The target is SAMEA3545267_00532, a putative bacterial regulatory protein, and the sequence used here may be just one domain of it. The binding site spans strands of the target and neighbouring helices, and the binder is a 123-residue nanobody.

Target sequence: MKLINIGYGNLISSERMISVVSPDAAPIKRMVQDAKDKGTLIDASCGRKTKAVIFTDSGYIVLSALQPETIANRANGKEENSDKIIERKNSDEE

Starting nanobody: QVQLVETGGGLVQAGGSLRLSCAASGSTSNILFIGWFRQAPGKEREFVATILVALDTPYYADSVKGRFTISRDNGKNMVYLQMHSLKPEDTAIYYCAAMVLSELGYAYDFQYWGQGTQVTVSS

Co-folded model of the target and the binder:
Amino acid sequence: MKLINIGYGNLISSERMISVVSPDAAPIKRMVQDAKDKGTLIDASCGRKTKAVIFTDSGYIVLSALQPETIANRANGKEENSDKIIERKNSDEE
Amino acid sequence: QVQLVETGGGLVQAGGSLRLSCAASGSTSNILFIGWFRQAPGKEREFVATILVALDTPYYADSVKGRFTISRDNGKNMVYLQMHSLKPEDTAIYYCAAMVLSELGYAYDFQYWGQGTQVTVSS
Repeated sequence: MKLINIGYGNLISSERMISVVSPDAAPIKRMVQDAKDKGTLIDASCGRKTKAVIFTDSGYIVLSALQPETIANRANGKEENSDKIIERKNSDEE
Repeated sequence: QVQLVETGGGLVQAGGSLRLSCAASGSTSNILFIGWFRQAPGKEREFVATILVALDTPYYADSVKGRFTISRDNGKNMVYLQMHSLKPEDTAIYYCAAMVLSELGYAYDFQYWGQGTQVTVSS
């Protein structure tokens, strides 16, 4: 079992994650609200803007203030489990 | 790359039924969500229904809940939208759309769209 940091020292088992998605799509927002209503939502964003929605194999949905790519990289062993802020460069202009 | 092709649109009277089909081809193994959006003349495209493929779980917009059923054919890359109790307000171009995970297991939005199929419901 591998635990990964999804922000603010909150840990999740990477083996239980199905996917990590942006909260911006309408189906995702609806799914988050449904999970909240059912008591299956875990908010690990700690009062910051939610940037990622983590779907788990138990049906719980976990919210994080980390980018989906950051969480995915940690889950796949491509990034250190730290709270370091990852700077973005404006590469789209190239 | 994922290609999506819709079929089954047409003209139907109010209260009638219609079944839309979407054939997915290409790199389909990482599809997280596949489903349907629609766009009526002069309106923004809106969500209709989708399946979370990993859990085989459907989700519906409130406006179609109870009237439409989304399903997927096991062993084929086919998705169906069965529409019942159709209303003139359901008149729109219906698009099949897919949200595909990266190799690392994340996604931001639906990336792949079909050409659309016209559904016209006469009163």

Residues are numbered sequentially along each chain, not by an antibody scheme. All structures and changes in binding described here come from computation, not from measurement.

In the starting model, CDR3 pairs its backbone at G105 and A107 with the target's V20 and S22, while the binder's Y106 lies against the target's helix at P68, E69 and A72. CDR1, CDR2 and the framework reach the target's I18, S19, F55 and the helix running from P27 to M31. Each variant is made from the current lead, initially the starting design, and compared with it.

Y59->F in CDR2 is predicted to leave binding about the same. Either ring rests on the target's M31, which suggests that the tyrosine hydroxyl adds little here. The current lead keeps Y59.

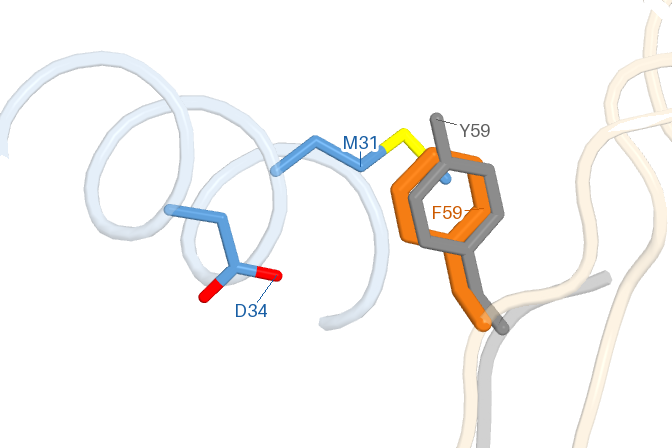
Y59->F beside the target's M31 and D34, with the old side chain in gray, the new one in orange and target residues in blue. Here and below, any dashes link polar atoms that lie close in one sampled model; only those that persist from model to model count as bonds in the text.

L32->H in CDR1 is predicted to strengthen binding. Leucine only leans on the target's S19, whereas histidine also hydrogen-bonds to it and reaches the target's F55. A small polar ring plausibly suits a spot where a serine hydroxyl sits near an aromatic side chain. This variant becomes the current lead.

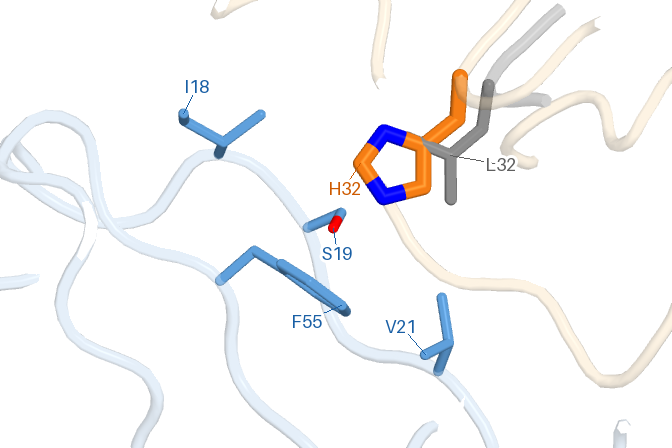
L32->H with the target's I18, S19, V21 and F55.

A107->V in CDR3 is predicted to weaken binding. The backbone hydrogen bonds to the target's V20 and S22 persist, and valine even adds contact with V21, so the contacts do not account for the loss. A larger side chain may fit poorly where the backbones run so close. A107 stays.

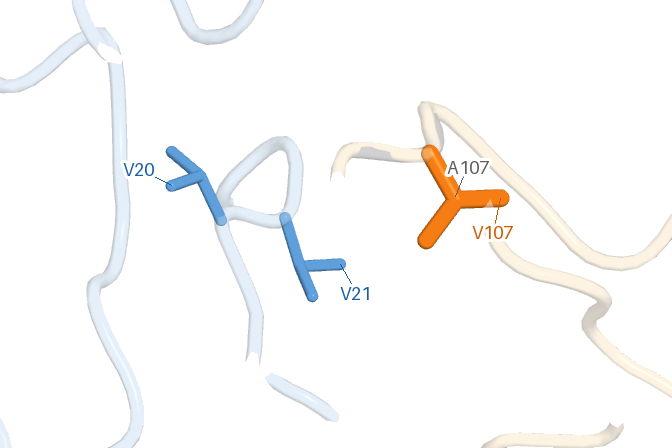
A107->V with the target's V20 and V21.

With M99->V in CDR3, predicted binding weakens. Methionine reaches the target's V21, but the shorter, branched valine makes no lasting contact. Elsewhere, the binder's F37 meets the target's P27 and the backbone of its Y60 hydrogen-bonds to the target's R30, apparently without making up for the lost reach. M99 is retained.

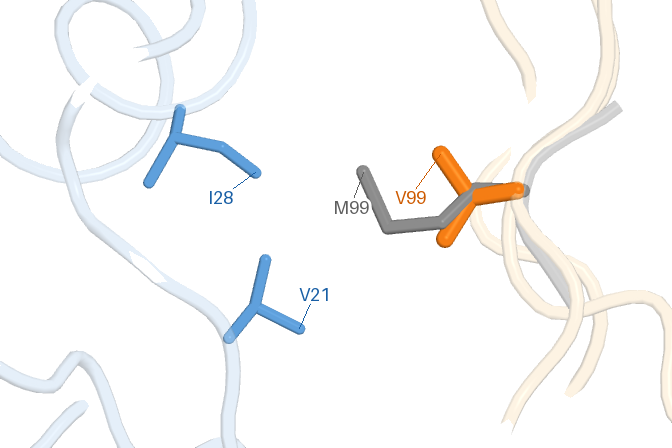
M99->V with the target's V21 and I28.

F33->Y in CDR1 is predicted to weaken binding sharply. Phenylalanine sits among the target's I28, M31 and F55, while with tyrosine the nanobody cannot be placed reliably on the target. There are thus no new contacts to interpret, but a hydroxyl would plausibly be hard to accommodate in this tight, nonpolar patch. The edit is dropped.

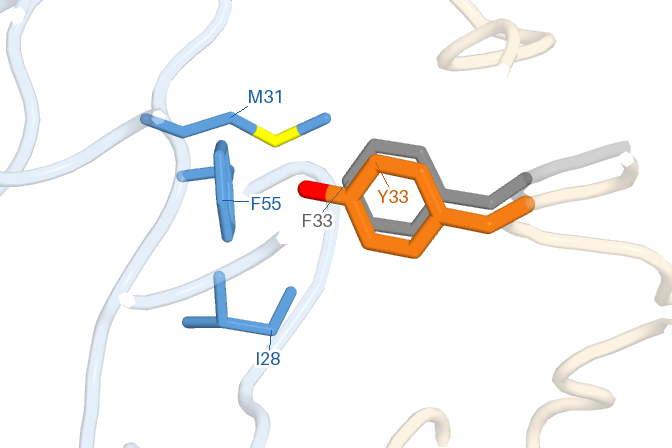
F33->Y with the target's I28, M31 and F55.

L101->N in CDR3 is predicted to weaken binding greatly. Leucine lies against the target's S19, whereas asparagine finds no steady partner, and the binder's A54 also loses the target's I18. Although serine is polar, what seems to count from this position is nonpolar bulk covering the strand. L101 remains.

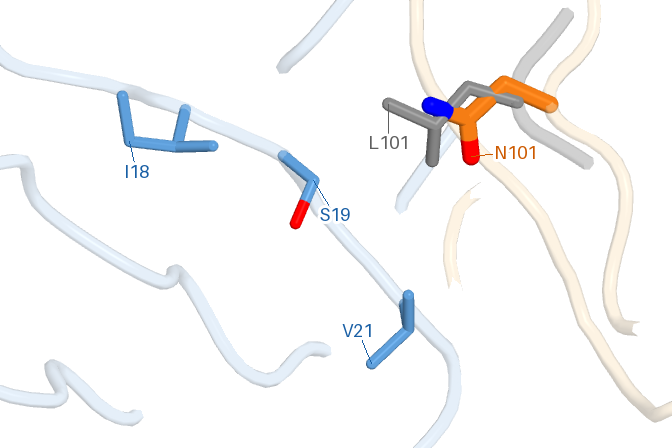
L101->N with the target's I18, S19 and V21.

T50->V in CDR2 is predicted to strengthen binding. Both residues touch the target's P27, but valine has a methyl in place of threonine's hydroxyl, probably a better match for the nonpolar proline ring. The nearby framework also gains contacts, F37 with the target's P27 and F47 with its A26 and R30. V50 joins H32 in the current lead.

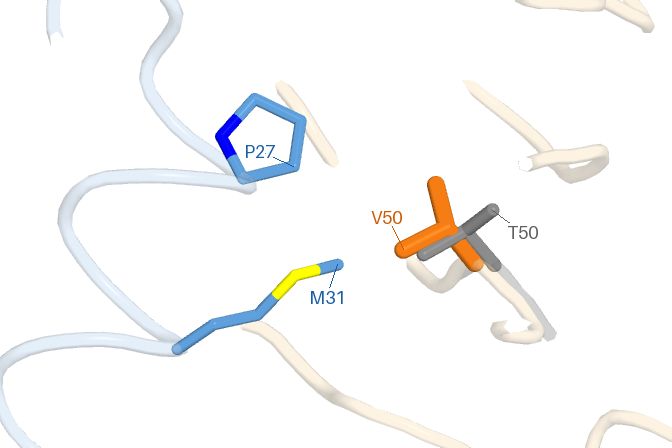
T50->V with the target's P27 and M31.

For L104->Y in CDR3, the prediction is weaker binding. The backbone hydrogen bond to the target's N76 survives, and tyrosine stays against the target's K78 and adds a hydrogen bond to it, but leucine's packing against N76 is lost. A bond to a flexible lysine may be worth less than that close fit. The current lead keeps L104.

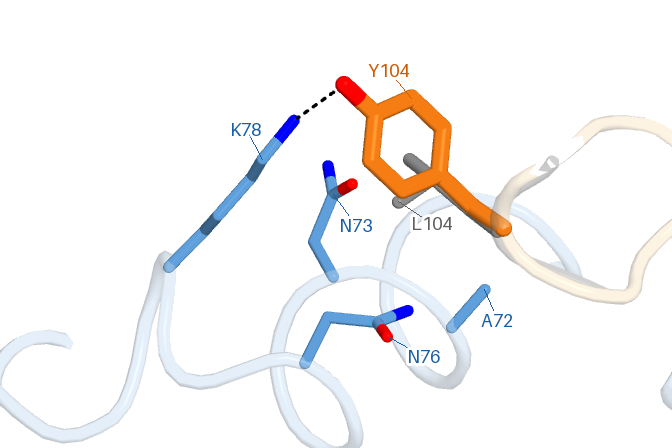
L104->Y with the target's A72, N73, N76 and K78.

H32->Y is predicted to weaken binding. Tyrosine still hydrogen-bonds to the target's S19 and lies against it, and now touches V21 too. However, the binder's F33 and L52 both lose the target's F55, and its L55 loses the target's I18. The larger ring seems to keep its own contacts at its neighbours' expense, so H32 stays.

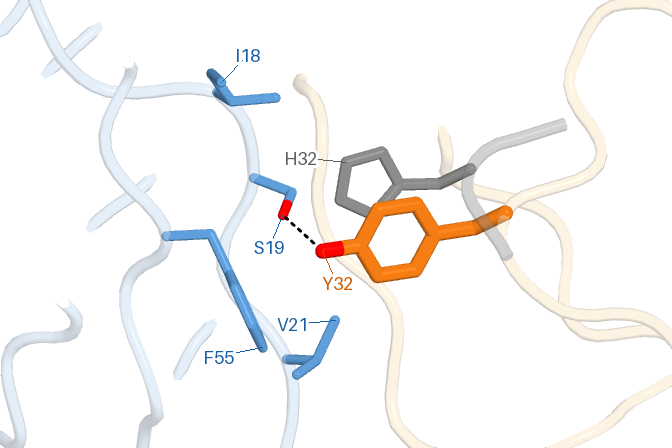
H32->Y with the target's I18, S19, V21 and F55.

L52->Y in CDR2 is predicted to strengthen binding. Like leucine, tyrosine rests on the target's F55, where a broad ring may offer a better surface. The binder's Y59 also gains the target's R30 and D34, and its M99 gains I28, although its L55 leaves I18. Some of the benefit may therefore come from closer seating on the helix. Y52 is carried into the current lead.

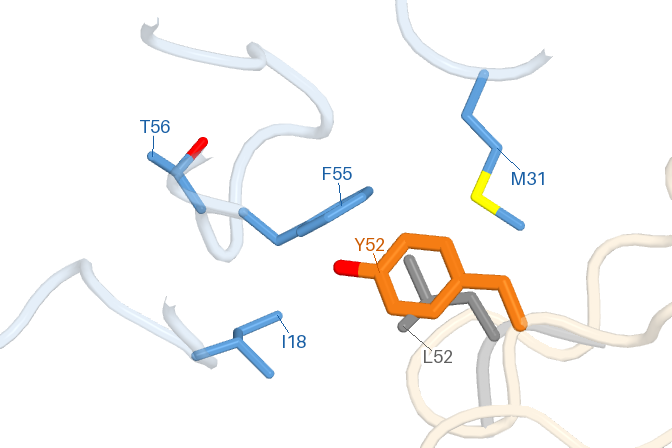
L52->Y with the target's I18, M31, F55 and T56.

With F33->L, binding is predicted to strengthen. Leucine keeps the target's I28 and M31 but gives up F55. The binder's H32 now rests on F55, retaining its hydrogen bond to the target's S19 though no longer packing there, and its Y52 reaches the target's M31. A smaller nonpolar residue seems to let the surrounding rings settle, which also fits the poor result with tyrosine. This variant takes over as the current lead.

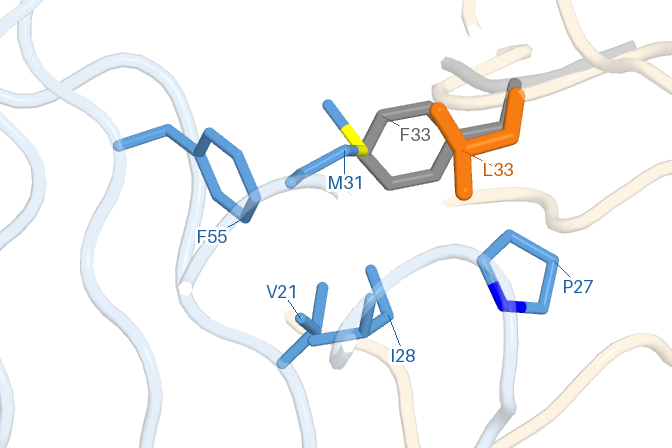
F33->L with the target's V21, P27, I28, M31 and F55.

Y52->K is predicted to weaken binding. Tyrosine covers the target's M31 and F55, while lysine touches only F55. Contacts also disappear between the binder's F47, A54 and M99 and the target's R30, I18 and I28, respectively. A slender, charged chain is probably a poor substitute for a ring on this nonpolar surface. Y52 is kept.

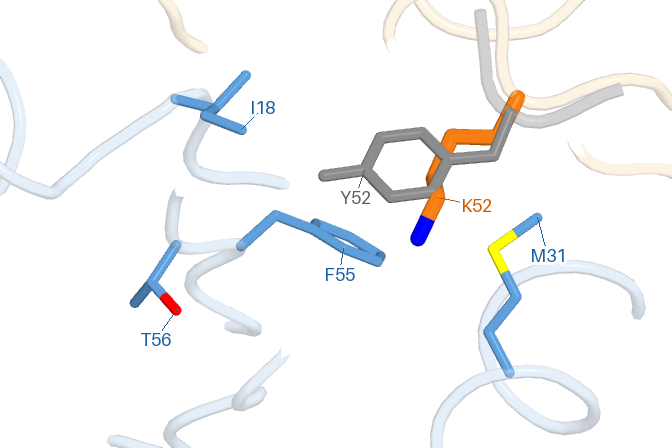
Y52->K with the target's I18, M31, F55 and T56.

L33->P is predicted to weaken binding by a wide margin. Proline holds on to the target's M31 but misses I28. The binder's H32 loses both its hydrogen bond to the target's S19 and its contact with F55, while Y52 leaves the target's M31 and bonds to S19 instead. Proline's short reach and constrained backbone likely disturb the whole cluster. L33 remains in place.

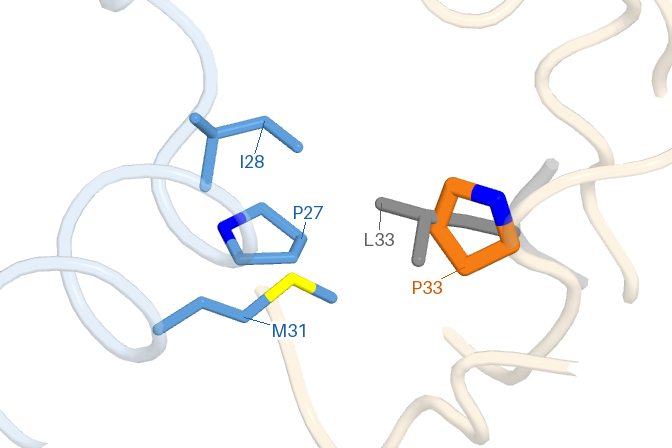
L33->P with the target's P27, I28 and M31.

For L101->G, predicted binding is much weaker. Leucine's contact with the target's S19 vanishes, as does the hydrogen bond from the binder's Y106 to the target's E69. Taken with the asparagine variant, this suggests that leucine both covers the strand and helps hold CDR3 in shape. The edit is not kept.

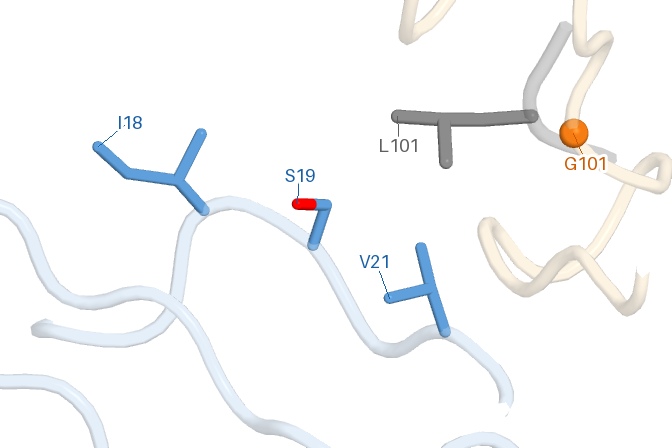
L101->G with the target's I18, S19 and V21.

Y59->R is predicted to weaken binding. Tyrosine by now lies across the target's R30, M31 and D34. Arginine keeps M31 and forms a salt bridge with D34, but it loses R30 and brings its positive charge near the target's K38. Repulsion and the missing ring probably outweigh the salt bridge. The current lead retains Y59.

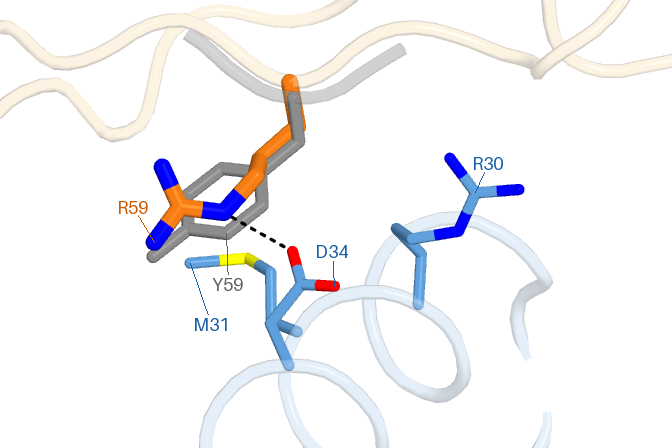
Y59->R with the target's R30, M31 and D34.

D109->L in CDR3 makes no appreciable difference to predicted binding. Aspartate only grazes the target's A25, and leucine makes no consistent contact. The position appears too peripheral for an added nonpolar surface to matter, and D109 stays.

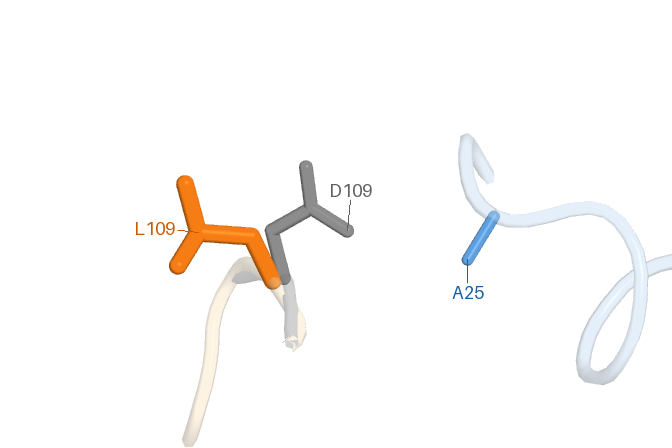
D109->L with the target's A25.

A107->N is predicted to weaken binding. As with valine, the backbone hydrogen bonds to the target's V20 and S22 remain, so no lost contact explains the result. Since a polar and a nonpolar replacement both fare worse than alanine, size is the likelier problem. A107 is kept.

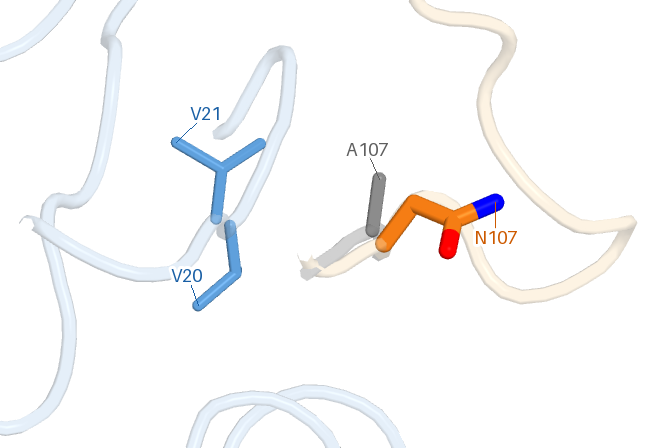
A107->N with the target's V20 and V21.

L55->M in CDR2 leaves predicted binding essentially unchanged. Leucine just brushes the target's G59, while methionine rests against its D57. Trading between these contacts at the rim of the site seems to matter little, and the current lead keeps L55.

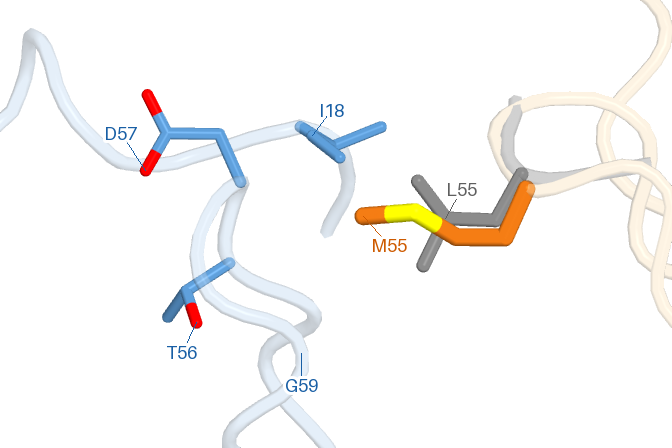
L55->M with the target's I18, T56, D57 and G59.

Y59->W is predicted to bind about as well as the current lead. Tryptophan covers the target's R30, M31 and D34 just as tyrosine does, and the binder's L33 picks up the target's P27 with no clear benefit. Together with the phenylalanine and arginine variants, this suggests that an uncharged aromatic face matters more than the particular ring. Y59 stays.

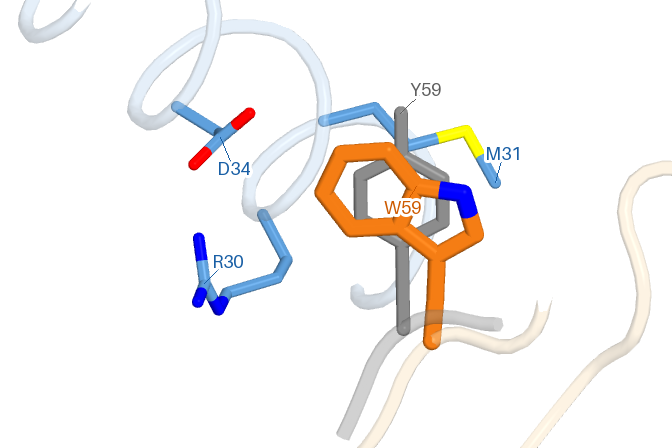
Y59->W with the target's R30, M31 and D34.

The best design overall carries L32->H/F33->L/T50->V/L52->Y. It is predicted to bind much more strongly than the starting nanobody, and its interface is modelled with confidence.

Final sequence: QVQLVETGGGLVQAGGSLRLSCAASGSTSNIHLIGWFRQAPGKEREFVAVIYVALDTPYYADSVKGRFTISRDNGKNMVYLQMHSLKPEDTAIYYCAAMVLSELGYAYDFQYWGQGTQVTVSS

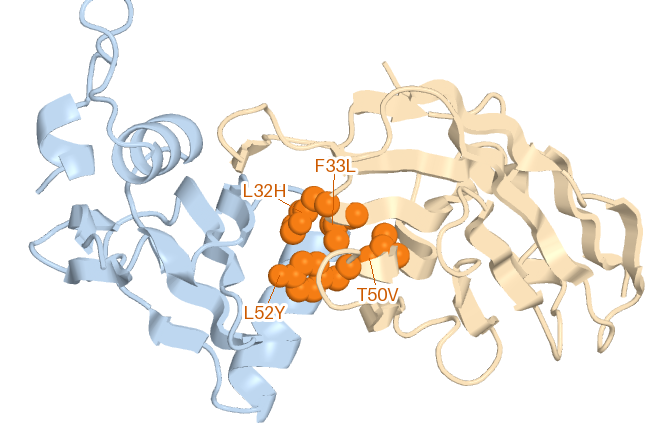
The whole final complex, with the target in pale blue, the binder in pale orange and the side chains that differ from the start as orange spheres.

Along the target's strand from S19 to S22, the predictions favor keeping CDR3 as it starts. The binder's G105 and A107 supply the backbone pairing, and position 107 does best small. M99 provides a long nonpolar reach to the target's V21 and I28, and L101 provides bulk over its S19. The binder's L104 fits against the target's N76, with Y106 and Y108 lying by P68 and E69, though these tyrosines are untested by edits.

Around the target's P27, I28, M31 and F55, the predictions favor nonpolar packing of the right size: leucine at binder position 33, valine at 50 and tyrosine at 52. Position 32 suits a compact ring that can hydrogen-bond to the target's S19, and position 59 an aromatic side chain against the helix. Positions 55 and 109 each tolerate the substitution tried, with no predicted gain.

The predictions argue against tyrosine or proline at binder position 33, tyrosine at 32 or 104, a larger residue at 107, a shorter one at 99 or 101, and positive charge at 52 or 59. A new hydrogen bond or salt bridge is not enough to improve predicted binding here when existing packing is lost along with it.